# Mutations in a nanobody designed against an ABC transporter ATP-binding protein

Target, from Propionibacteriales (possibly a single domain): MSTLHAAGVWVSDGRRMLLAPTTASVSTGEIVAVHGDPGHRHTLFALALGGRLAEARGEVDVDGDASAATRQRQVALVDVPGVSEPDDVSALTTVVGEELAMAGRPAGRGPVDHWLTTNGLRPHRDDRIEDLPAGLRTLALARLASLRPGVQFLVLALPERNGIDPEAWLEDAIALADAGFGVLATMSTGIARHVERDHPGIRTVPFGNAEFTGAEFTGAEPDDDEPRTTEDDR

Starting nanobody: QVQLVESGGGLVQAGGSLRLSCVVSGSSFSFSMAGWYRQAPGKQRELVAAINWYGATTYVDSVKGRFTISKDNAKKTVYLQMNSLKPEDTADYFCNLDDGLPDDEEVWGQGTQVTVSS

Folding the sequences together gives this model.
């Protein structure tokens, strides 16, 4: 069992907080939902978890190893907006071939066609990524990312942004967790309430929220005691 | 590390029915294409039915309308419901998982015998 842990992760552009201090963890075999209003915080948190955002503050580690290289190898960012989305005009065969090659697997025409057939995607082989049903695209990319050597965690940012039914991607996330991956998905708070109601075994955790904490700072709660400014050094 | 265990075979009269089960352990069952194959004495193994992880199914023409493949992800089990059985269906039936990666491991069970008497 391995654990990806984020402790008080935040991002600022020097004038305002783009991601307020957020704490969450996911172990292999587990699913965690991190929620808040849609916006760049979802992508920024995913980048920080994946070791791809040098500007991020706070701590991210896998089993106490905070190196970006470990996170880059072990954490796959799946279909993250502006980060790991495939080129909209790329054919599905091209994307599958590239992902299989990244995983060190045969990636010629035969192997790609076999993979597409096995995954029920052969009719879409020449379709552009933008023309795929969003649920099929995200699941295919998650499955392919799980093949890369060393990947233990899969991170999805706002999977519902493409009109994906939450139940469709949750079933896929459950299957990935059953396969031994840690799955962290960021989502809107409304979707997280749906998840809490229908899937009580999935932990939900809010993003940090500076406006939210104005009243709490007067109360001095132990788990939210110092996130006021950039002075908080963890 | 993947194991497949077939069951449900036996002797049945023509026109009868059998339900085969294949229980999977040690793999990501939900992501694999599952298939039932059969092999009669002296013949090559042939695909009978397959179901991909999205639930789409494929059948060989000789069993269409008589056989139904299904799966239960929670039980990690693949089923083959065989109705209107004919003597020509007599064979060893094998379950297979295919993860879509041709550079490794076809995983096969030991099979279950189906005998259809005339």
């Amino acid at each position: 069992m391995s654990t990806l842990h984020a402790a008080g992760v935040w991002v600022s552009d020097g004038r305002r907080m783009l991601l307020a201090p957020t704490t969450a963890s996911v172990s292999t075999g587990e699913i965690v939902a991190v929620h808040g209003d849609p916006g760049h915080r979802h992508t920024l948190f995913a980048l920080a978890l994946g070791g791809r955002l040098a500007e991020a503050r706070g701590e991210v580690d896998v089993d106490g190893d905070a190196s970006a290289a470990t996170r880059q190898r072990q954490v796959a960012l799946v279909d993250v907006p502006g980060v790991s989305e495939p080129d909209d005009v790329s054919a599905l065969t091209t994307v599958v071939g590239e992902e299989l090659a990244m995983a060190g697997r045969p990636a010629g025409r035969g192997p790609v066609d076999h993979w597409l057939t096995t995954n029920g995607l052969r009719p879409h082989r020449d379709d552009r990524i933008e023309d795929l049903p969003a649920g099929l695209r995200t699941l295919a990319l998650a499955r392919l990312a799980s093949l890369r050597p060393g990947v233990q965690f899969l991170v999805l940012a706002l999977p519902e942004r493409n009109g994906i039914d939450p139940e469709a991607w949750l079933e896929d996330a459950i299957a990935l967790a059953d396969a031994g991956f840690g799955v962290l998905a960021t989502m809107s708070t409304g979707i997280a309430r749906h998840v809490e109601r229908d899937h009580p075994g999935i932990r939900t955790v809010p993003f940090g929220n500076a406006e939210f904490t104005g009243a709490e700072f007067t109360g001095a709660e132990p788990d939210d005691d110092e996130p006021r400014t950039t002075e908080d050094d963890r | 590390q993947v194991q497949l265990v077939e069951s449900g075979g036996g002797l049945v009269q023509a026109g009868g029915s059998l339900r085969l089960s294949c229980v999977v352990s040690g793999s990501s069952f939900s992501f694999s294409m599952a298939g039932w194959y059969r092999q009669a004495p002296g013949k090559q193994r042939e695909l009978v039915a397959a179901i991909n992880w999205y639930g789409a199914t494929t059948y060989v023409d000789s069993v269409k309308g008589r056989f139904t493949i299904s799966k239960d992800n929670a039980k990690k089990t693949v089923y083959l419901q065989m109705n209107s059985l004919k003597p020509e269906d007599t064979a060893d039936y094998f379950c297979n998982l295919d993860d879509g990666l041709p550079d490794d491991e076809e995983v096969w069970g030991q099979g279950t015998q189906v005998t259809v008497s005339s």

The site was largely helical, including target H114, T118, N119, R143 and A175, with target R105 and P106 on a loop. Numbering is sequential along each chain, without an antibody scheme, and residues belong to the nanobody unless labelled as the target's. Every structure and effect reported here was computed, not measured.

## Step 1. D98->A

The CDR3 mutation D98->A caused a large decline in predicted binding. D98 had hydrogen-bonded to target H114, which alanine's side chain cannot do. The variant had no reliable pose, suggesting that this bond anchored the loop.

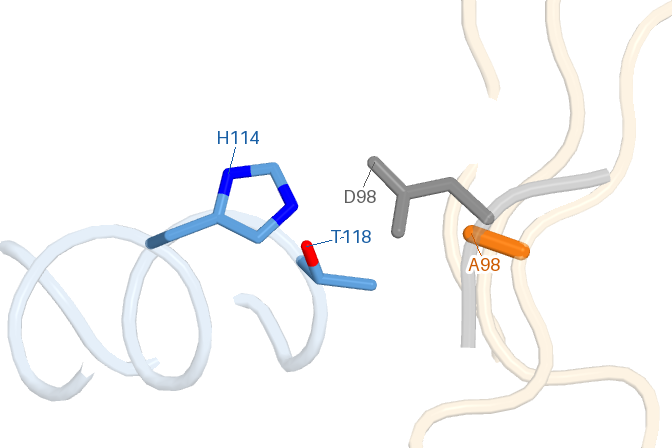
D98->A overlaid on the earlier pose, with the old side chain gray, the new one orange, and target H114 and T118 blue. Throughout, dashed lines are the polar contacts of just the one model drawn; the description keeps to bonds found in a majority of the models.

## Step 2. Y54->W, G100->H

Against the starting design, the variant with Y54->W (CDR2) and G100->H (CDR3) was predicted to bind much more weakly. Y54 had rested against target N119 and L139, while G100 grazed target H114 and its neighbours. The variant could not be placed with confidence; either larger side chain may have crowded the interface.

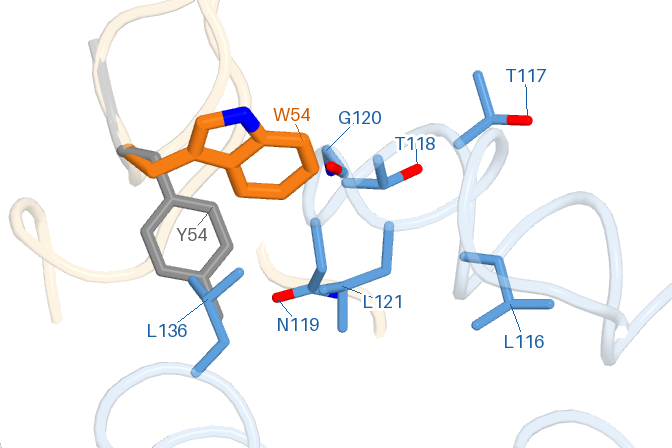
Y54->W overlaid on the earlier pose, near target N119, G120 and L136.

## Step 3. D103->Q

On its own, D103->Q in CDR3 appeared to disfavor modelled binding. D103 had formed a salt bridge with target R105 and touched target P106. Neutral glutamine left the pose uncertain, suggesting that the charge mattered.

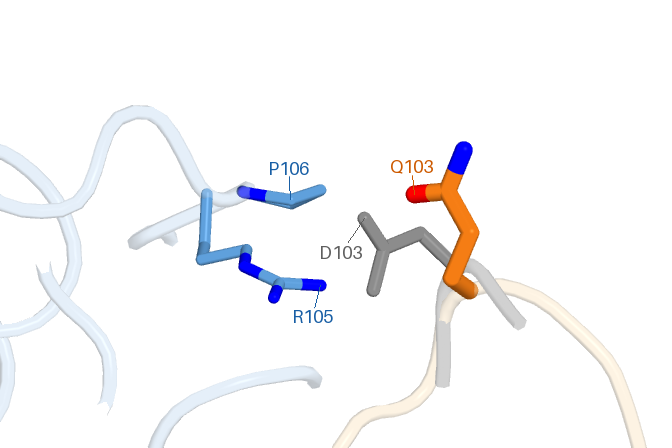
D103->Q beside target R105 and P106.

## Step 4. Y54->N, P102->S

Together, Y54->N and P102->S appeared beneficial to predicted binding and were kept. N54 gave up tyrosine's packing and only brushed target G120. In CDR3, S102 retained proline's contact with target P111 but lost target H114. These sparser contacts did not explain the gain.

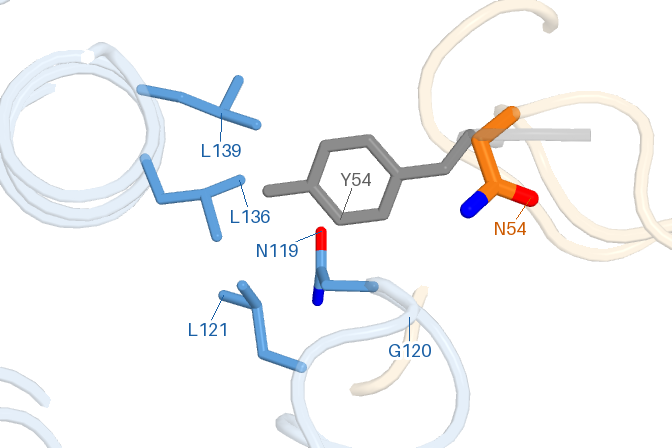
Y54->N near target N119, G120 and L139.

## Step 5. S102->V

The mutation S102->V improved predicted binding and was carried forward. Serine had packed only against target P111, whereas valine also reached target P106 and H114. A branched, nonpolar side chain probably suited these ring surfaces better.

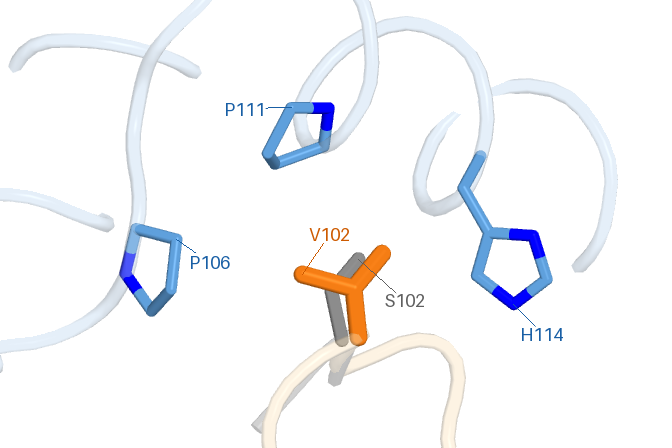
S102->V among target P106, P111 and H114.

## Step 6. N54->T

The N54->T variant was predicted to bind about as well as the best design so far, and was not adopted. Both small polar residues merely skimmed target N119, so there was probably little to gain or lose.

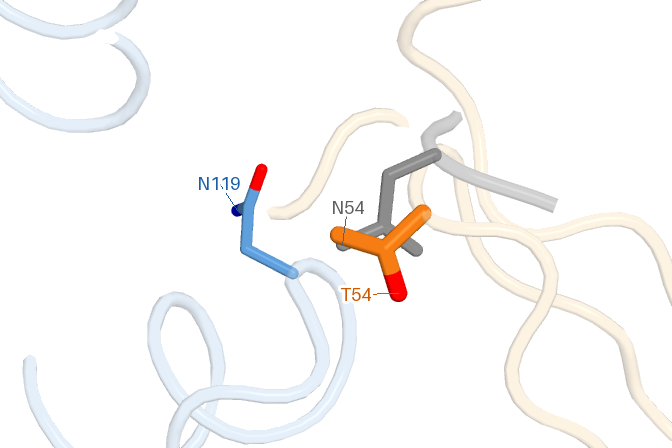
N54->T beside target N119.

## Step 7. S30->L, F31->I, D104->E

Taken together, S30->L, F31->I and D104->E favored modelled binding and were retained. In CDR1, S30 had contacted target A175; L30 also covered target R143, L176 and A179, previously covered by F31. I31 made a backbone hydrogen bond to target R143, and E104 preserved the CDR3 salt bridge to target R105. Elsewhere, S32 gained a hydrogen bond to target N119, and N52 one to the backbone of target T117. No single mutation could be credited.

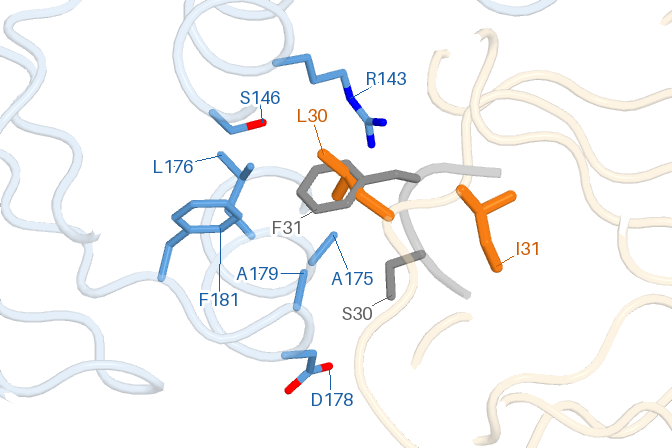
S30->L and F31->I near target R143, A175, L176 and A179.

## Step 8. M33->Y

M33->Y in CDR1 appeared highly detrimental to predicted binding. Flexible methionine had lain against target T118, but no dependable pose emerged with tyrosine. The rigid ring may have been too bulky there.

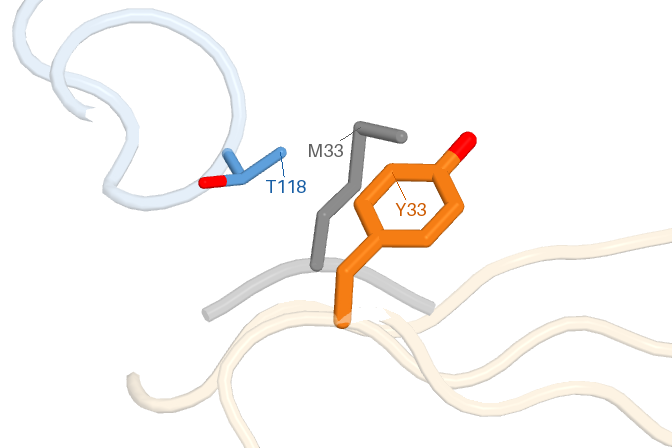
M33->Y beside target T118.

## Step 9. L30->S, M33->Q, N52->A, V102->P

Introducing L30->S, M33->Q, N52->A and V102->P brought a decline in predicted binding. Of leucine's partners, S30 kept only target A175, and P102 lost most of valine's packing. A52 could not replace asparagine's hydrogen bonds to the backbone of target T117 and T118, while Q33 still met target T118. Reduced nonpolar contact was one plausible cause, although S32 also lost its bond to target N119.

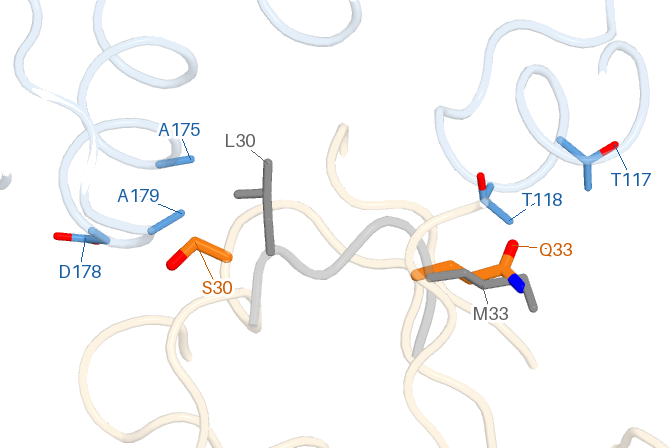
L30->S and M33->Q near target T118, A175 and A179, with the old binder overlaid on the new pose.

## Step 10. N52->A, N54->T, A56->Y, E105->P

With N52->A, N54->T, A56->Y and E105->P, predicted affinity was higher, and this became the best design so far. CDR2 traded the asparagines' hydrogen bonds to the target backbone for packing, with A52 against target N119 and T54 against target L136. Y56 reached target G120 and P123, where alanine had made no lasting contact. Position 105 remained unengaged. Broader CDR2 packing may have outweighed the lost bonds.

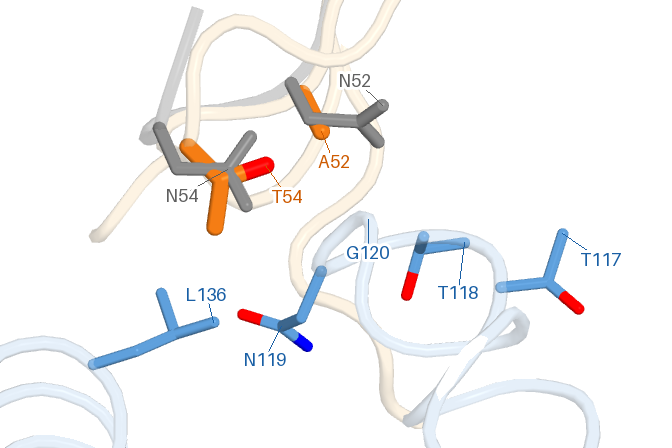
N52->A and N54->T near target T117, N119 and L136.

## Step 11. L30->D, W53->Y

The pair L30->D and W53->Y produced a large drop in predicted binding. In CDR2, W53 had hydrogen-bonded to target N119 and nestled against a surface including target L139, A140 and R143. The variant's pose was unreliable. The smaller ring, a charge on leucine's largely nonpolar patch, or both could have been responsible.

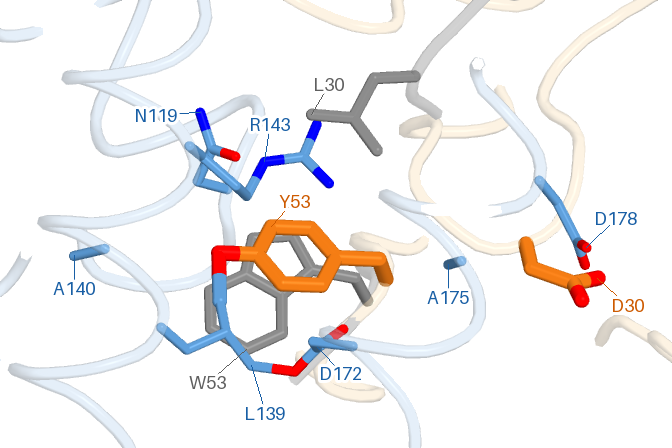
W53->Y and L30->D near target N119, L139, R143 and A175.

## Step 12. M33->Q

Compared with the best design so far, the M33->Q variant was the stronger predicted binder and was kept. Both residues packed against target T118, so the contacts did not explain the difference. Glutamine is unbranched near the backbone and flexible like methionine, and its polarity may have suited the neighbouring threonine. This mutation had also been part of the unfavorable set in step 9, showing why a group's outcome cannot be assigned to each member.

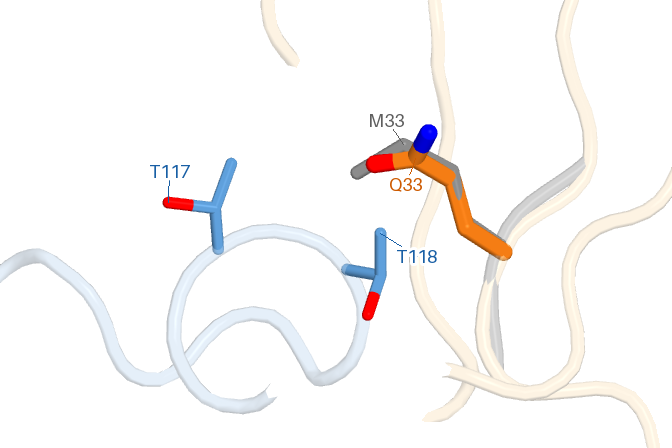
M33->Q beside target T117 and T118.

## Step 13. S28->N

Alone, S28->N in CDR1 appeared to disfavor computed binding. Either residue only grazed target D178 and A179. However, L30 lost target R143, L176 and A179 as I31 gained packing nearby, suggesting an indirect cost through loop rearrangement.

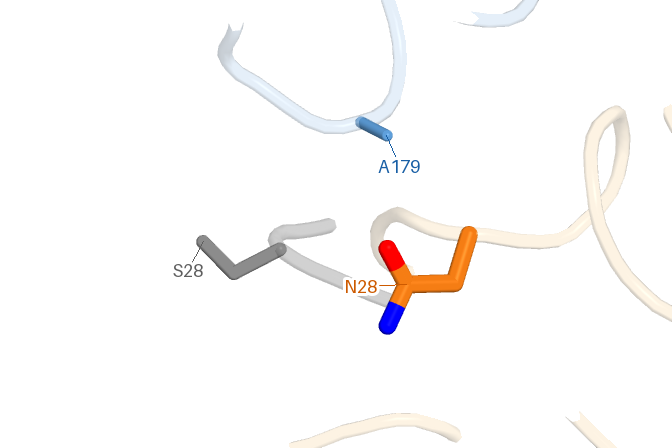
S28->N near target A179, with the old binder overlaid on the new pose.

## Step 14. L30->Q, Q33->T, A52->T, W53->F

The combination of L30->Q, Q33->T, A52->T and W53->F appeared strongly detrimental to predicted binding. The pose shifted, Q30 lost most of leucine's packing, and T52 made only glancing contact. F53, lacking tryptophan's ring NH, made no hydrogen bond to target N119, and S32 lost its own. A new bond from T33 to the backbone of target T118 apparently did not compensate.

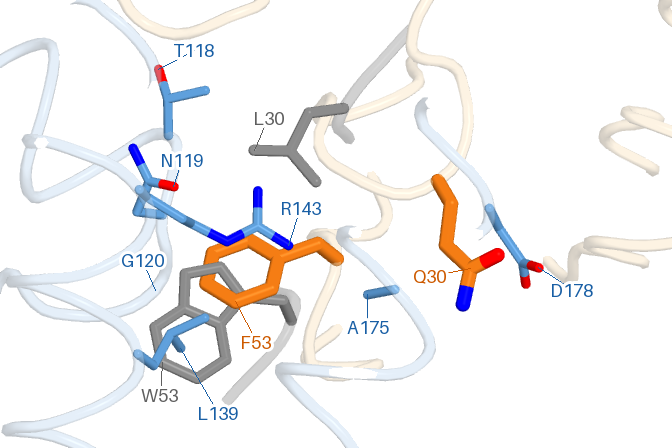
W53->F and L30->Q near target N119, L139, R143 and A175.

## Step 15. L30->G

Predicted affinity was lower with L30->G than for the best design so far. Glycine scarcely reached target A175, and although I31 moved onto the vacated patch, S32 lost target T118 and N119. Leucine probably both supplied packing and helped position CDR1.

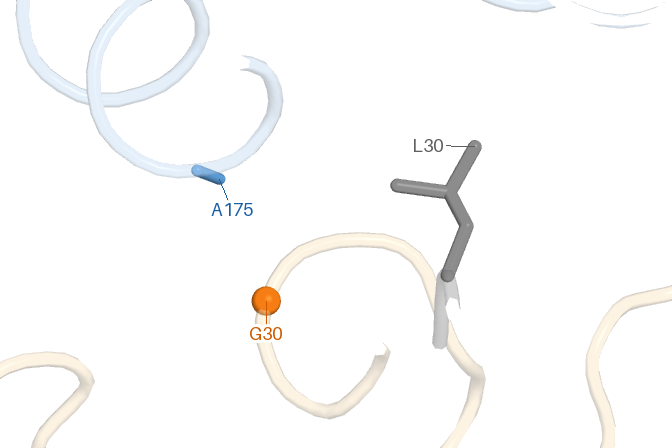
L30->G near target A175, with the old binder overlaid on the new pose.

## Step 16. S28->N, S32->A

Combining S28->N with S32->A led to a decline in modelled binding. Without the hydroxyl, A32 lost the hydrogen bond to target N119 and made no steady contact, while N28 stayed peripheral. Because S28->N had been unfavorable alone, the cost of S32->A remained uncertain.

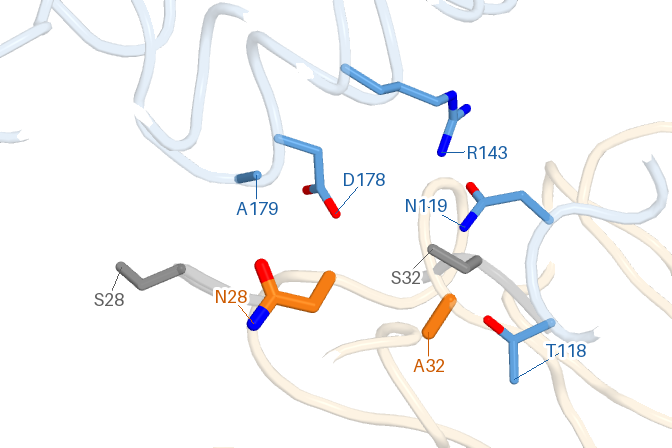
S32->A and S28->N near target T118, N119, D178 and A179.

## Step 17. L30->V, S32->G, Y56->S, L101->P

The variant carrying L30->V, S32->G, Y56->S and L101->P was expected to bind more weakly than the best design so far. V30 covered only part of leucine's patch while reaching target F181, G32 lost the bond to target N119, and S56 no longer reached target P123. P101 kept target L147 and added target W115. The losses presumably outweighed the gains, which included new bonds from Q33 and W53 to the target backbone.

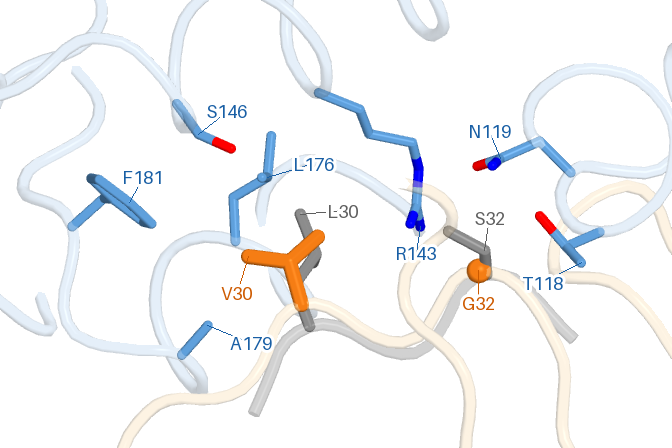
L30->V and S32->G near target N119, R143, L176 and F181.

## Final design and preferences of the site

The best design overall came from step 12. It carried S30->L, F31->I, M33->Q, N52->A, Y54->T, A56->Y, P102->V, D104->E and E105->P, and was predicted to bind far better than the start, with a confidently modelled interface.

Final nanobody: QVQLVESGGGLVQAGGSLRLSCVVSGSSFLISQAGWYRQAPGKQRELVAAIAWTGYTTYVDSVKGRFTISKDNAKKTVYLQMNSLKPEDTADYFCNLDDGLVDEPEVWGQGTQVTVSS

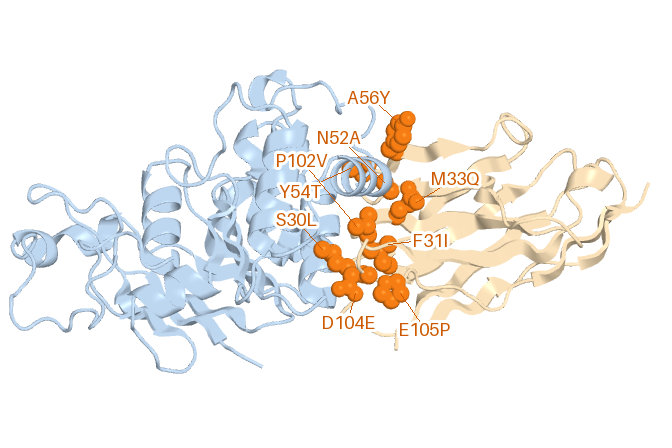
The final complex, with the target pale blue, the binder pale orange and side chains that differ from the start as orange spheres.

The predictions favored a CDR3 with aspartate at 98 for target H114, valine at 102 against the target's prolines, and acidic residues at 103 and 104 facing target R105. In CDR1, they favored leucine at 30 on the patch around target L176 and glutamine at 33 beside target T118. Single mutations supported each choice except the one at 104.

Support for S32 and W53, both hydrogen-bonded to target N119, and for the Y56 ring against target P123 came only from combined mutations. The predictions argued against removing the acid at 98 or 103, stripping the side chain from 30, and placing tyrosine at 33 or asparagine at 28.